# Shaping a nanobody against Wag31

Target, the cell wall synthesis protein Wag31 from Mycolicibacterium sp. GF69 (possibly one domain): MADLERQLAEPRDAHDPGAGRHRLTAEEVHNVAFSKPPLFKRGYDEDEVDAFLERVETTLRDPSAAGGLKPADLDGLTFSKPPIGKRGYNEDEVDSFLRLIEIELTQRS

Starting nanobody: QVQLQESGGGLVQAGGSLRLSCAASGQTSSRNLMGWFRQAPGKEREFVALIFVKLGITYYADSVQGRFTISRDNAETTVYLQMNSLKPEDTAVYYCAADDPSSGRSFLEFAYWGQGTQVTVSS

This is the structural model for those sequences.
Amino acid sequence: MADLERQLAEPRDAHDPGAGRHRLTAEEVHNVAFSKPPLFKRGYDEDEVDAFLERVETTLRDPSAAGGLKPADLDGLTFSKPPIGKRGYNEDEVDSFLRLIEIELTQRS
Amino acid sequence: QVQLQESGGGLVQAGGSLRLSCAASGQTSSRNLMGWFRQAPGKEREFVALIFVKLGITYYADSVQGRFTISRDNAETTVYLQMNSLKPEDTAVYYCAADDPSSGRSFLEFAYWGQGTQVTVSS
């Protein structure tokens, strides 16, 4: 089976205009919303997820800034359980969004 | 679990158009990231297009950029591939794929695949 990472990591031509295609934007990261986890599950800590997404927004708005995120920064990334009394963000939704972020960062690198 | 069923393949003349459909059923969270791949005889399966269904964010292989459009219906249960300006080199079996973040797979290894639909572009 072809490795999607290999295919996406191939160099993109600087002349490629993108043909009006929609890519992940800092505004979309800012506005993303996650559901609560399923019953009997605790999700990811909201503050930790929000803090990470703020770093993503900053990277997408200013890709030349020092300390910007790289695709490797998402390797093994996970978040704590929320504080007692809070359910947190749905883990599967957050994990899916992290994959989208990694794809976008790979394409920019 | 997610089940995928492609449809819409067929024979078309060069310069023509086809629209592929992928009906997805099963767990909603397993359908957040979906895509189309294709495999021509004697070649490796290659990426065609990818959509993050919740937000409609899309990515395309360079070879199809500007000619193919991936989209979704309002219910987010069906993903489409509109293929315009078809060329003989687009001839392949087209596969729909869906990710499953809960499976522990690498994010770049899709967990669910359809059976494929043949697209043949005659010159």

The site centers on a target helix, where nonpolar Phe97, Leu100 and Ile103 lie among polar Ser96 and charged Asp92, Glu93, Arg99, Glu102 and Glu104. All structures and binding outcomes here are computed predictions, not laboratory measurements.

Numbering runs sequentially along each chain, without an antibody scheme. Every mutation is in the binder, and each variant is compared with its parent, the best design so far.

## CDR2 and its surroundings

Problem 1. In CDR2, Phe52 rests against target Ser96, Phe97 and Leu100. What does F52Y do?

Solution. The variant is a far better predicted binder and becomes the parent. Tyr52 keeps the same partners, while binder Leu50 gains target Ile103. These contacts do not explain why one hydroxyl matters so much.

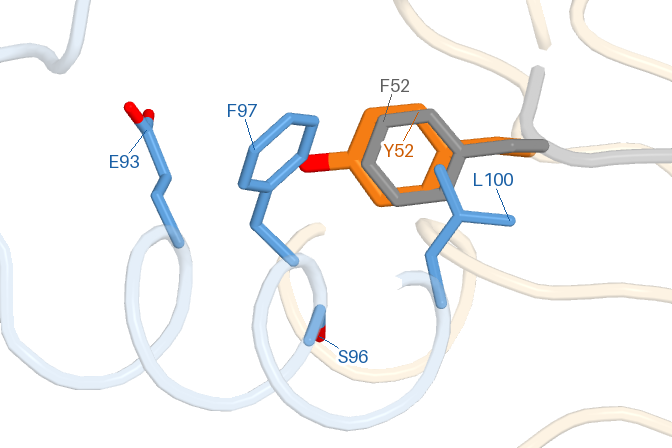
F52Y, with the old side chain gray, the new one orange, and target Glu93, Ser96, Phe97 and Leu100 blue. Each close-up shows one of several predicted models, with close polar atoms joined by dashes; the text counts only contacts that most of the models share.

Problem 2. Binder Ile57 touches target His22, Arg23, Leu24, Glu28 and Leu100, while CDR3's Glu109 grazes target Arg99. How do I57N and E109Y fare?

Solution. The pair is computed to be unfavorable. Asn57 hydrogen-bonds to Glu28 and the backbones of His22 and Arg23, and Tyr109 finds no lasting partner. Hydrogen bonds from CDR1 to target Asp92 and Ser96 disappear, perhaps outweighing the gains.

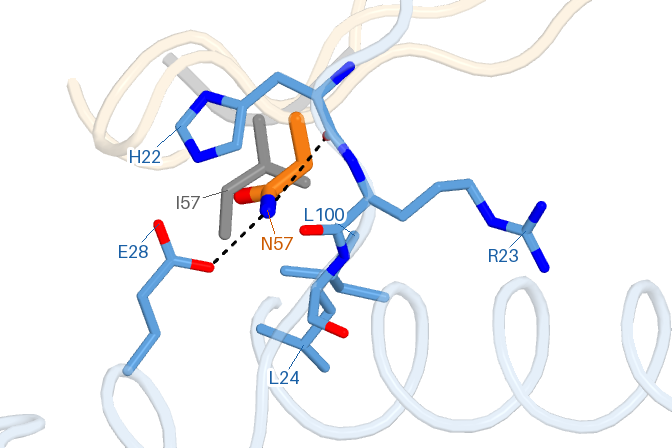
I57N beside target His22, Arg23, Glu28 and Leu100.

Problem 3. Binder Tyr52 meets target Ser96, Phe97 and Leu100; binder Tyr59 lies along the same helix, hydrogen-bonding to target Glu104 and the Leu24 backbone. What follows from Y52R with Y59N?

Solution. This is a far poorer predicted binder, with no reliable placement on the target. Removing both rings may cost too much nonpolar contact.

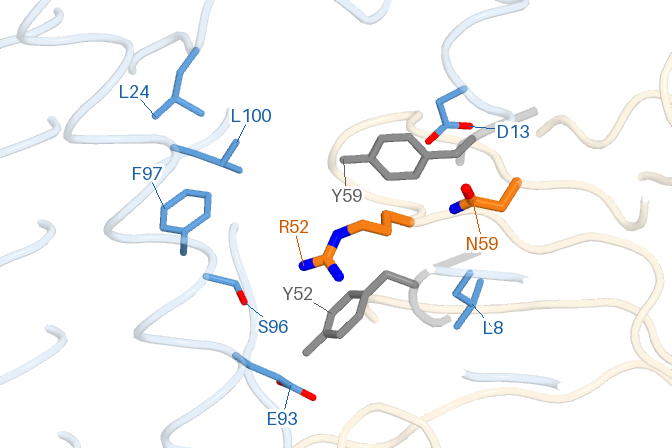
Y52R and Y59N with target Leu24, Ser96, Phe97 and Leu100.

Problem 4. Y52F removes the hydroxyl beside target Ser96, Phe97 and Leu100, and G104S alters a CDR3 glycine whose backbone hydrogen-bonds to target Arg99. What happens?

Solution. A poorer predicted binder results. Ser104 keeps the backbone bond, but the nanobody shifts and Phe52 loses Leu100. The first variant suggests that reverting to phenylalanine contributes.

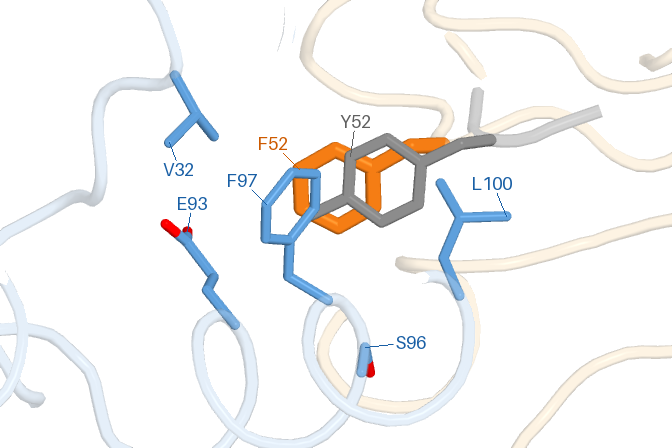
Y52F near target Ser96, Phe97 and Leu100.

Problem 5. In CDR2, Leu50 contacts target Ile103 and Gly56 brushes target His22. What comes of L50N with G56K?

Solution. The combination is computed to be strongly unfavorable, and no trustworthy complex emerges. Asparagine probably suits nonpolar Ile103 badly, though the lysine could also be responsible.

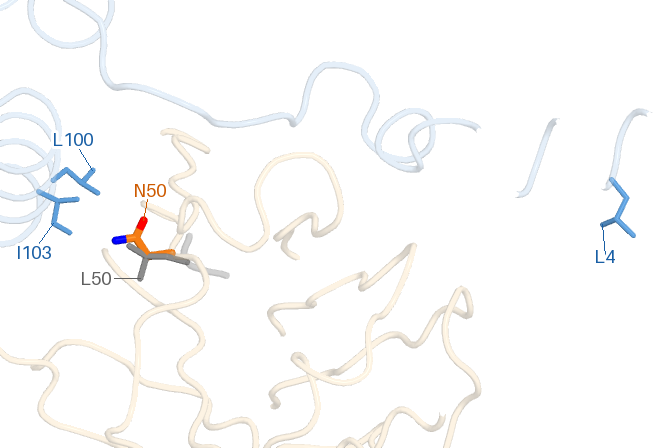
L50N with target Leu4, Leu100 and Ile103.

## CDR3 and the flank of CDR2

Problem 6. In CDR3, Phe107 and Leu108 only skim target Arg99 and Leu4, respectively. How do F107W and L108V perform?

Solution. They make a poorer predicted binder. Trp107 reaches target Glu102, Val108 has no stable partner, and binder Asn32 loses its hydrogen bond to target Ser96. The larger ring apparently fails to compensate.

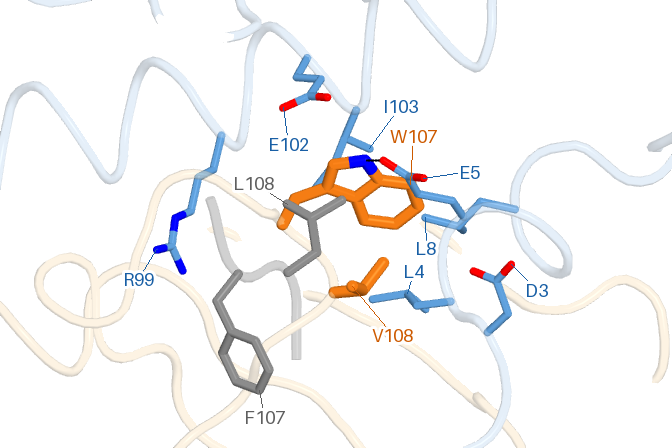
F107W and L108V near target Leu4, Arg99 and Glu102, with the old binder laid onto the new pose.

Problem 7. Binder Leu108 makes only glancing contact with target Leu4. What about L108R alone?

Solution. The mutation is computed to be unfavorable. Arg108 forms no lasting contact, and binder Ser29 lets go of target Asp92. An unpaired charge seems to offer nothing here.

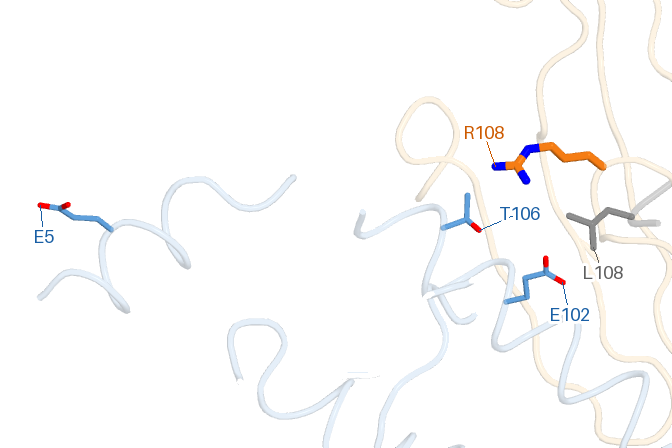
L108R with target Glu5, Glu102 and Thr106.

Problem 8. Binder Ile57 sits between the target's His22–Leu24 loop, Glu28 and Leu100; CDR3's Pro101 lies against target Asp92 and Asp95. What do I57W and P101H do?

Solution. The variant is a much poorer predicted binder and cannot be placed with confidence. Tryptophan may be too bulky, or losing proline may loosen CDR3.

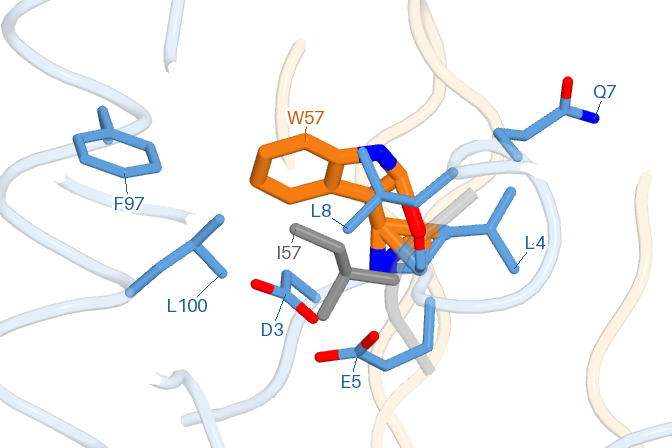
I57W with target Leu4, Leu8, Phe97 and Leu100.

Problem 9. I57F changes that same isoleucine, and D99Y replaces a CDR3 aspartate lightly touching target Ser96 and Arg99. What is the result?

Solution. Together they are computed to be unfavorable. Tyr99 settles against Arg99, while Phe57 keeps the isoleucine's partners except target Arg23. A ring may fit position 57 less well, but neither mutation is isolated.

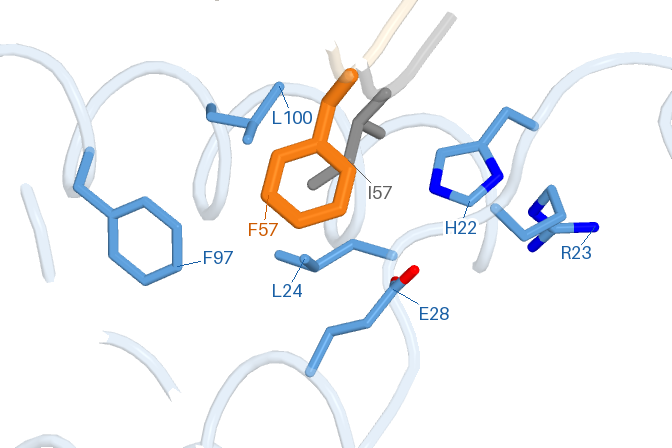
I57F among target His22, Arg23, Leu24, Glu28 and Leu100.

Problem 10. Binder Tyr59 touches target Arg23, Leu100, Ile103 and Gln107, and hydrogen-bonds to Glu104 and the Leu24 backbone. How does Y59S fare?

Solution. It gives a better predicted binder and is carried forward. Ser59 retains only the Glu104 bond. The nanobody shifts, bringing binder Asn32 to target Asp92 and Glu93, and binder Leu33 to target Arg99. The smaller residue may let it seat more favorably.

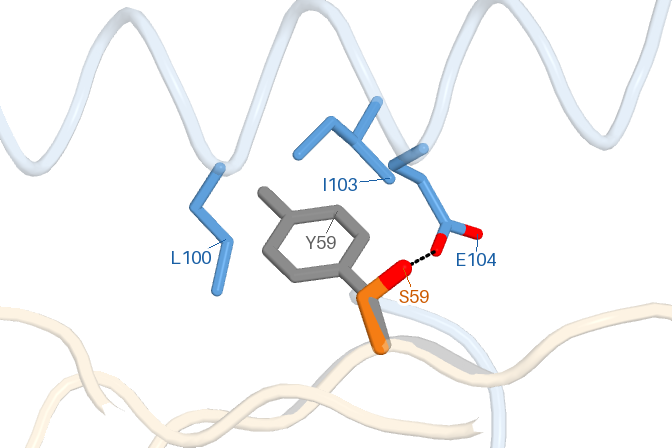
Y59S near target Leu100, Ile103 and Glu104, with the old binder laid onto the new pose.

## The face of the target helix

Problem 11. In CDR1, Leu33 leans on target Arg99 and Leu100. What does L33Y do?

Solution. The change is computed to be highly unfavorable, leaving no dependable bound arrangement. Tyrosine is probably too large for this spot.

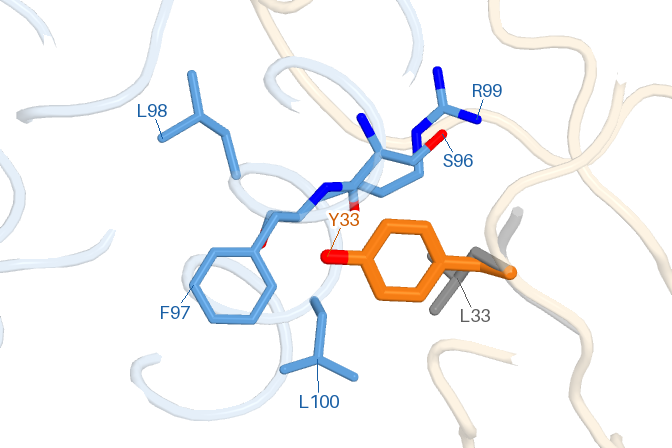
L33Y laid onto the earlier design's pose, near target Ser96, Arg99 and Leu100.

Problem 12. Binder Asp99 now hydrogen-bonds to target Ser96 and forms a salt bridge with target Arg99. What follows from D99S?

Solution. The result is a far poorer predicted binder. Ser99 scarcely reaches either partner, the pose moves, and binder Asn32 loses contacts with the helix. Serine appears too short to engage this surface.

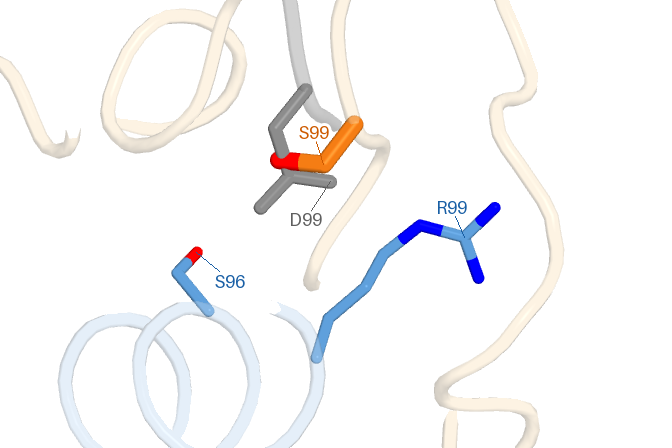
D99S opposite target Ser96 and Arg99.

Problem 13. Binder Leu50 now contacts target Leu100 and Ile103. How does L50F compare?

Solution. It is computed to be very unfavorable. Phe50 keeps only Ile103, which binder Phe110 loses, and binder Ile57 parts from target Phe97. The rigid ring likely disturbs a close fit.

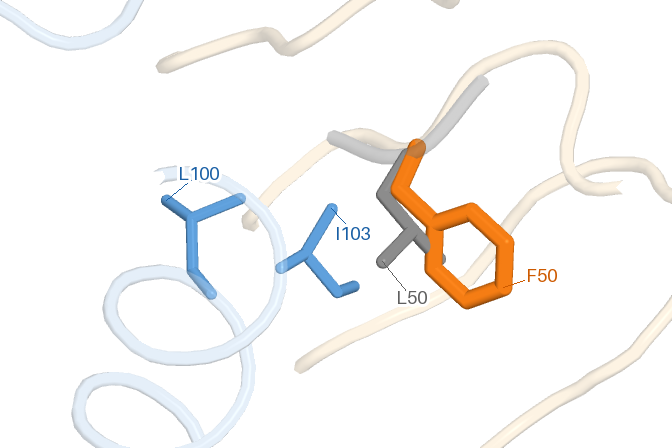
L50F beside target Leu100 and Ile103.

Problem 14. Binder Tyr52 touches target Ser96 and Phe97 and hydrogen-bonds to the Glu93 backbone. Binder Lys54 pairs with Glu93's charge and hydrogen-bonds to target Ser35. What about Y52R with K54Q?

Solution. This variant is a much poorer predicted binder, and its position is uncertain. Losing the ring, the salt bridge or both could explain it.

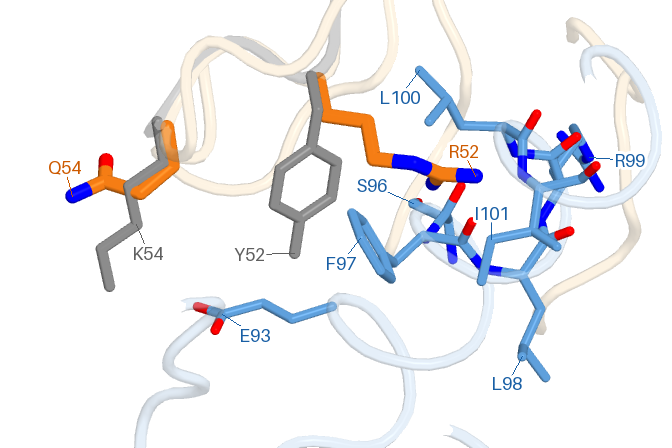
Y52R and K54Q laid onto the earlier design's pose, near target Glu93, Ser96 and Phe97.

Problem 15. Binder Asp99 bonds to target Ser96 and Arg99, while CDR3's Ser103 has no regular partner. What do D99Y and S103R do?

Solution. The pair is computed to be favorable, and both enter the parent. In a shifted pose, Tyr99 lies against Ser96 and Arg99, and binder Leu108 also engages Arg99. The ring may substitute for the salt bridge. Arg103 makes no lasting contact, yet its contribution cannot be excluded.

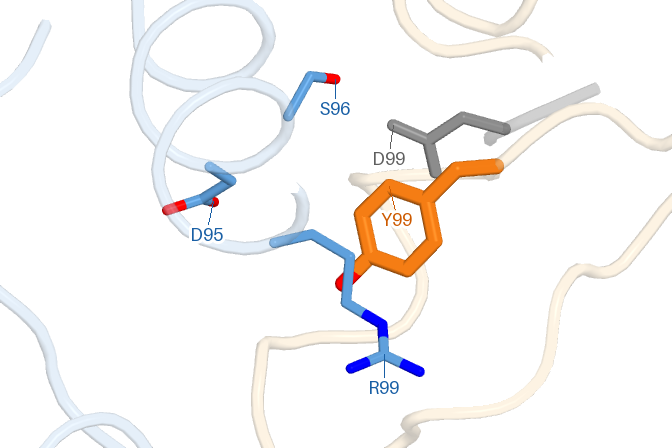
D99Y with target Asp95, Ser96 and Arg99.

Problem 16. Binder Tyr52 still meets target Ser96, Phe97 and the Glu93 backbone. What is the effect of Y52K?

Solution. A far poorer predicted binder emerges, without a credible docked structure. As with the arginine variants, a flexible, charged chain seems unable to replace the ring, despite the nearby glutamate.

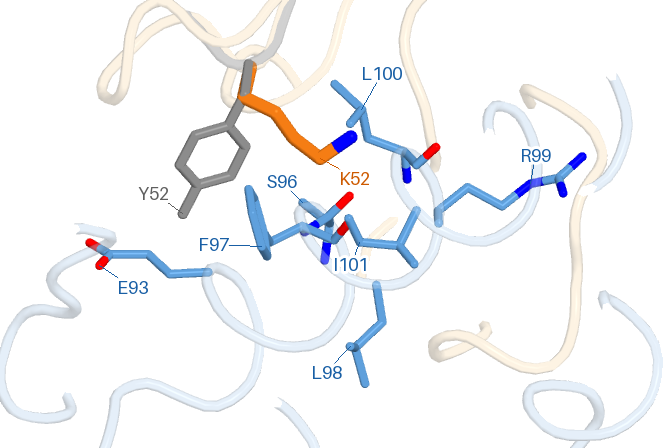
Y52K laid onto the earlier design's pose, near target Glu93, Ser96 and Phe97.

## The tip of CDR2

Problem 17. Binder Lys54 forms a salt bridge with target Glu93, and binder Leu55 touches target Val32. How do K54P and L55G fare?

Solution. They yield a better predicted binder and are kept. Neither new residue holds a target contact, and binder Tyr52 loses its bond to Glu93. However, binder Tyr52 and Ile57 gain Val32, and binder Ser59 gains target Leu100. Proline and glycine may reshape the turn so that its neighbors fit more closely.

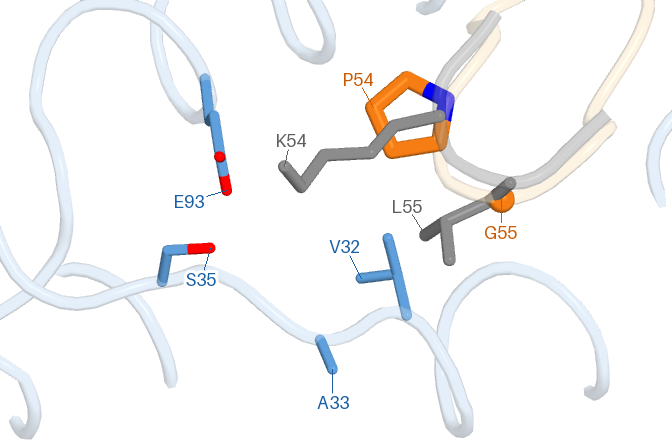
K54P and L55G near target Val32, Ser35 and Glu93.

## The whole interface

The best design carries F52Y, K54P, L55G, Y59S, D99Y and S103R. It is a far better predicted binder than the starting nanobody, with a confidently modelled interface.

Final sequence: QVQLQESGGGLVQAGGSLRLSCAASGQTSSRNLMGWFRQAPGKEREFVALIYVPGGITSYADSVQGRFTISRDNAETTVYLQMNSLKPEDTAVYYCAAYDPSRGRSFLEFAYWGQGTQVTVSS

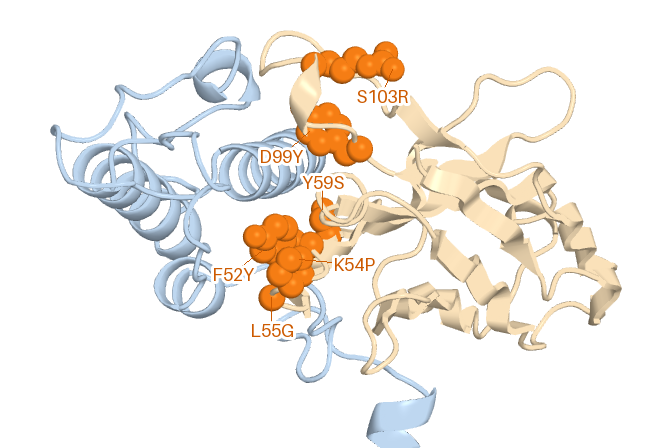
The final complex, with the target pale blue, the binder pale orange and side chains that differ from the start as orange spheres.

The predictions favor medium-sized aliphatic residues against this target: binder Leu33 at target Arg99 and Leu100, binder Leu50 at target Leu100 and Ile103, and binder Ile57 at target Glu28, Val32 and Phe97. They prefer tyrosine at binder position 52, over target Ser96 and Phe97, and a small hydrogen-bonding serine at 59, facing target Glu104.

Binder position 99 appears to need enough reach to engage target Ser96 and Arg99, as aspartate and tyrosine can, although tyrosine is favored only in the variant that also carries Arg103. Proline and glycine at binder positions 54 and 55 are favored as a pair. At the edges of the final model, binder Asp62 and Arg105 form salt bridges with target Arg23 and Glu102, respectively.

The predictions argue against aromatic rings at binder positions 33 and 50, positive charge at 52 or 108, and serine at 99. They also disfavor replacing binder Ile57, though that evidence comes only from paired mutations.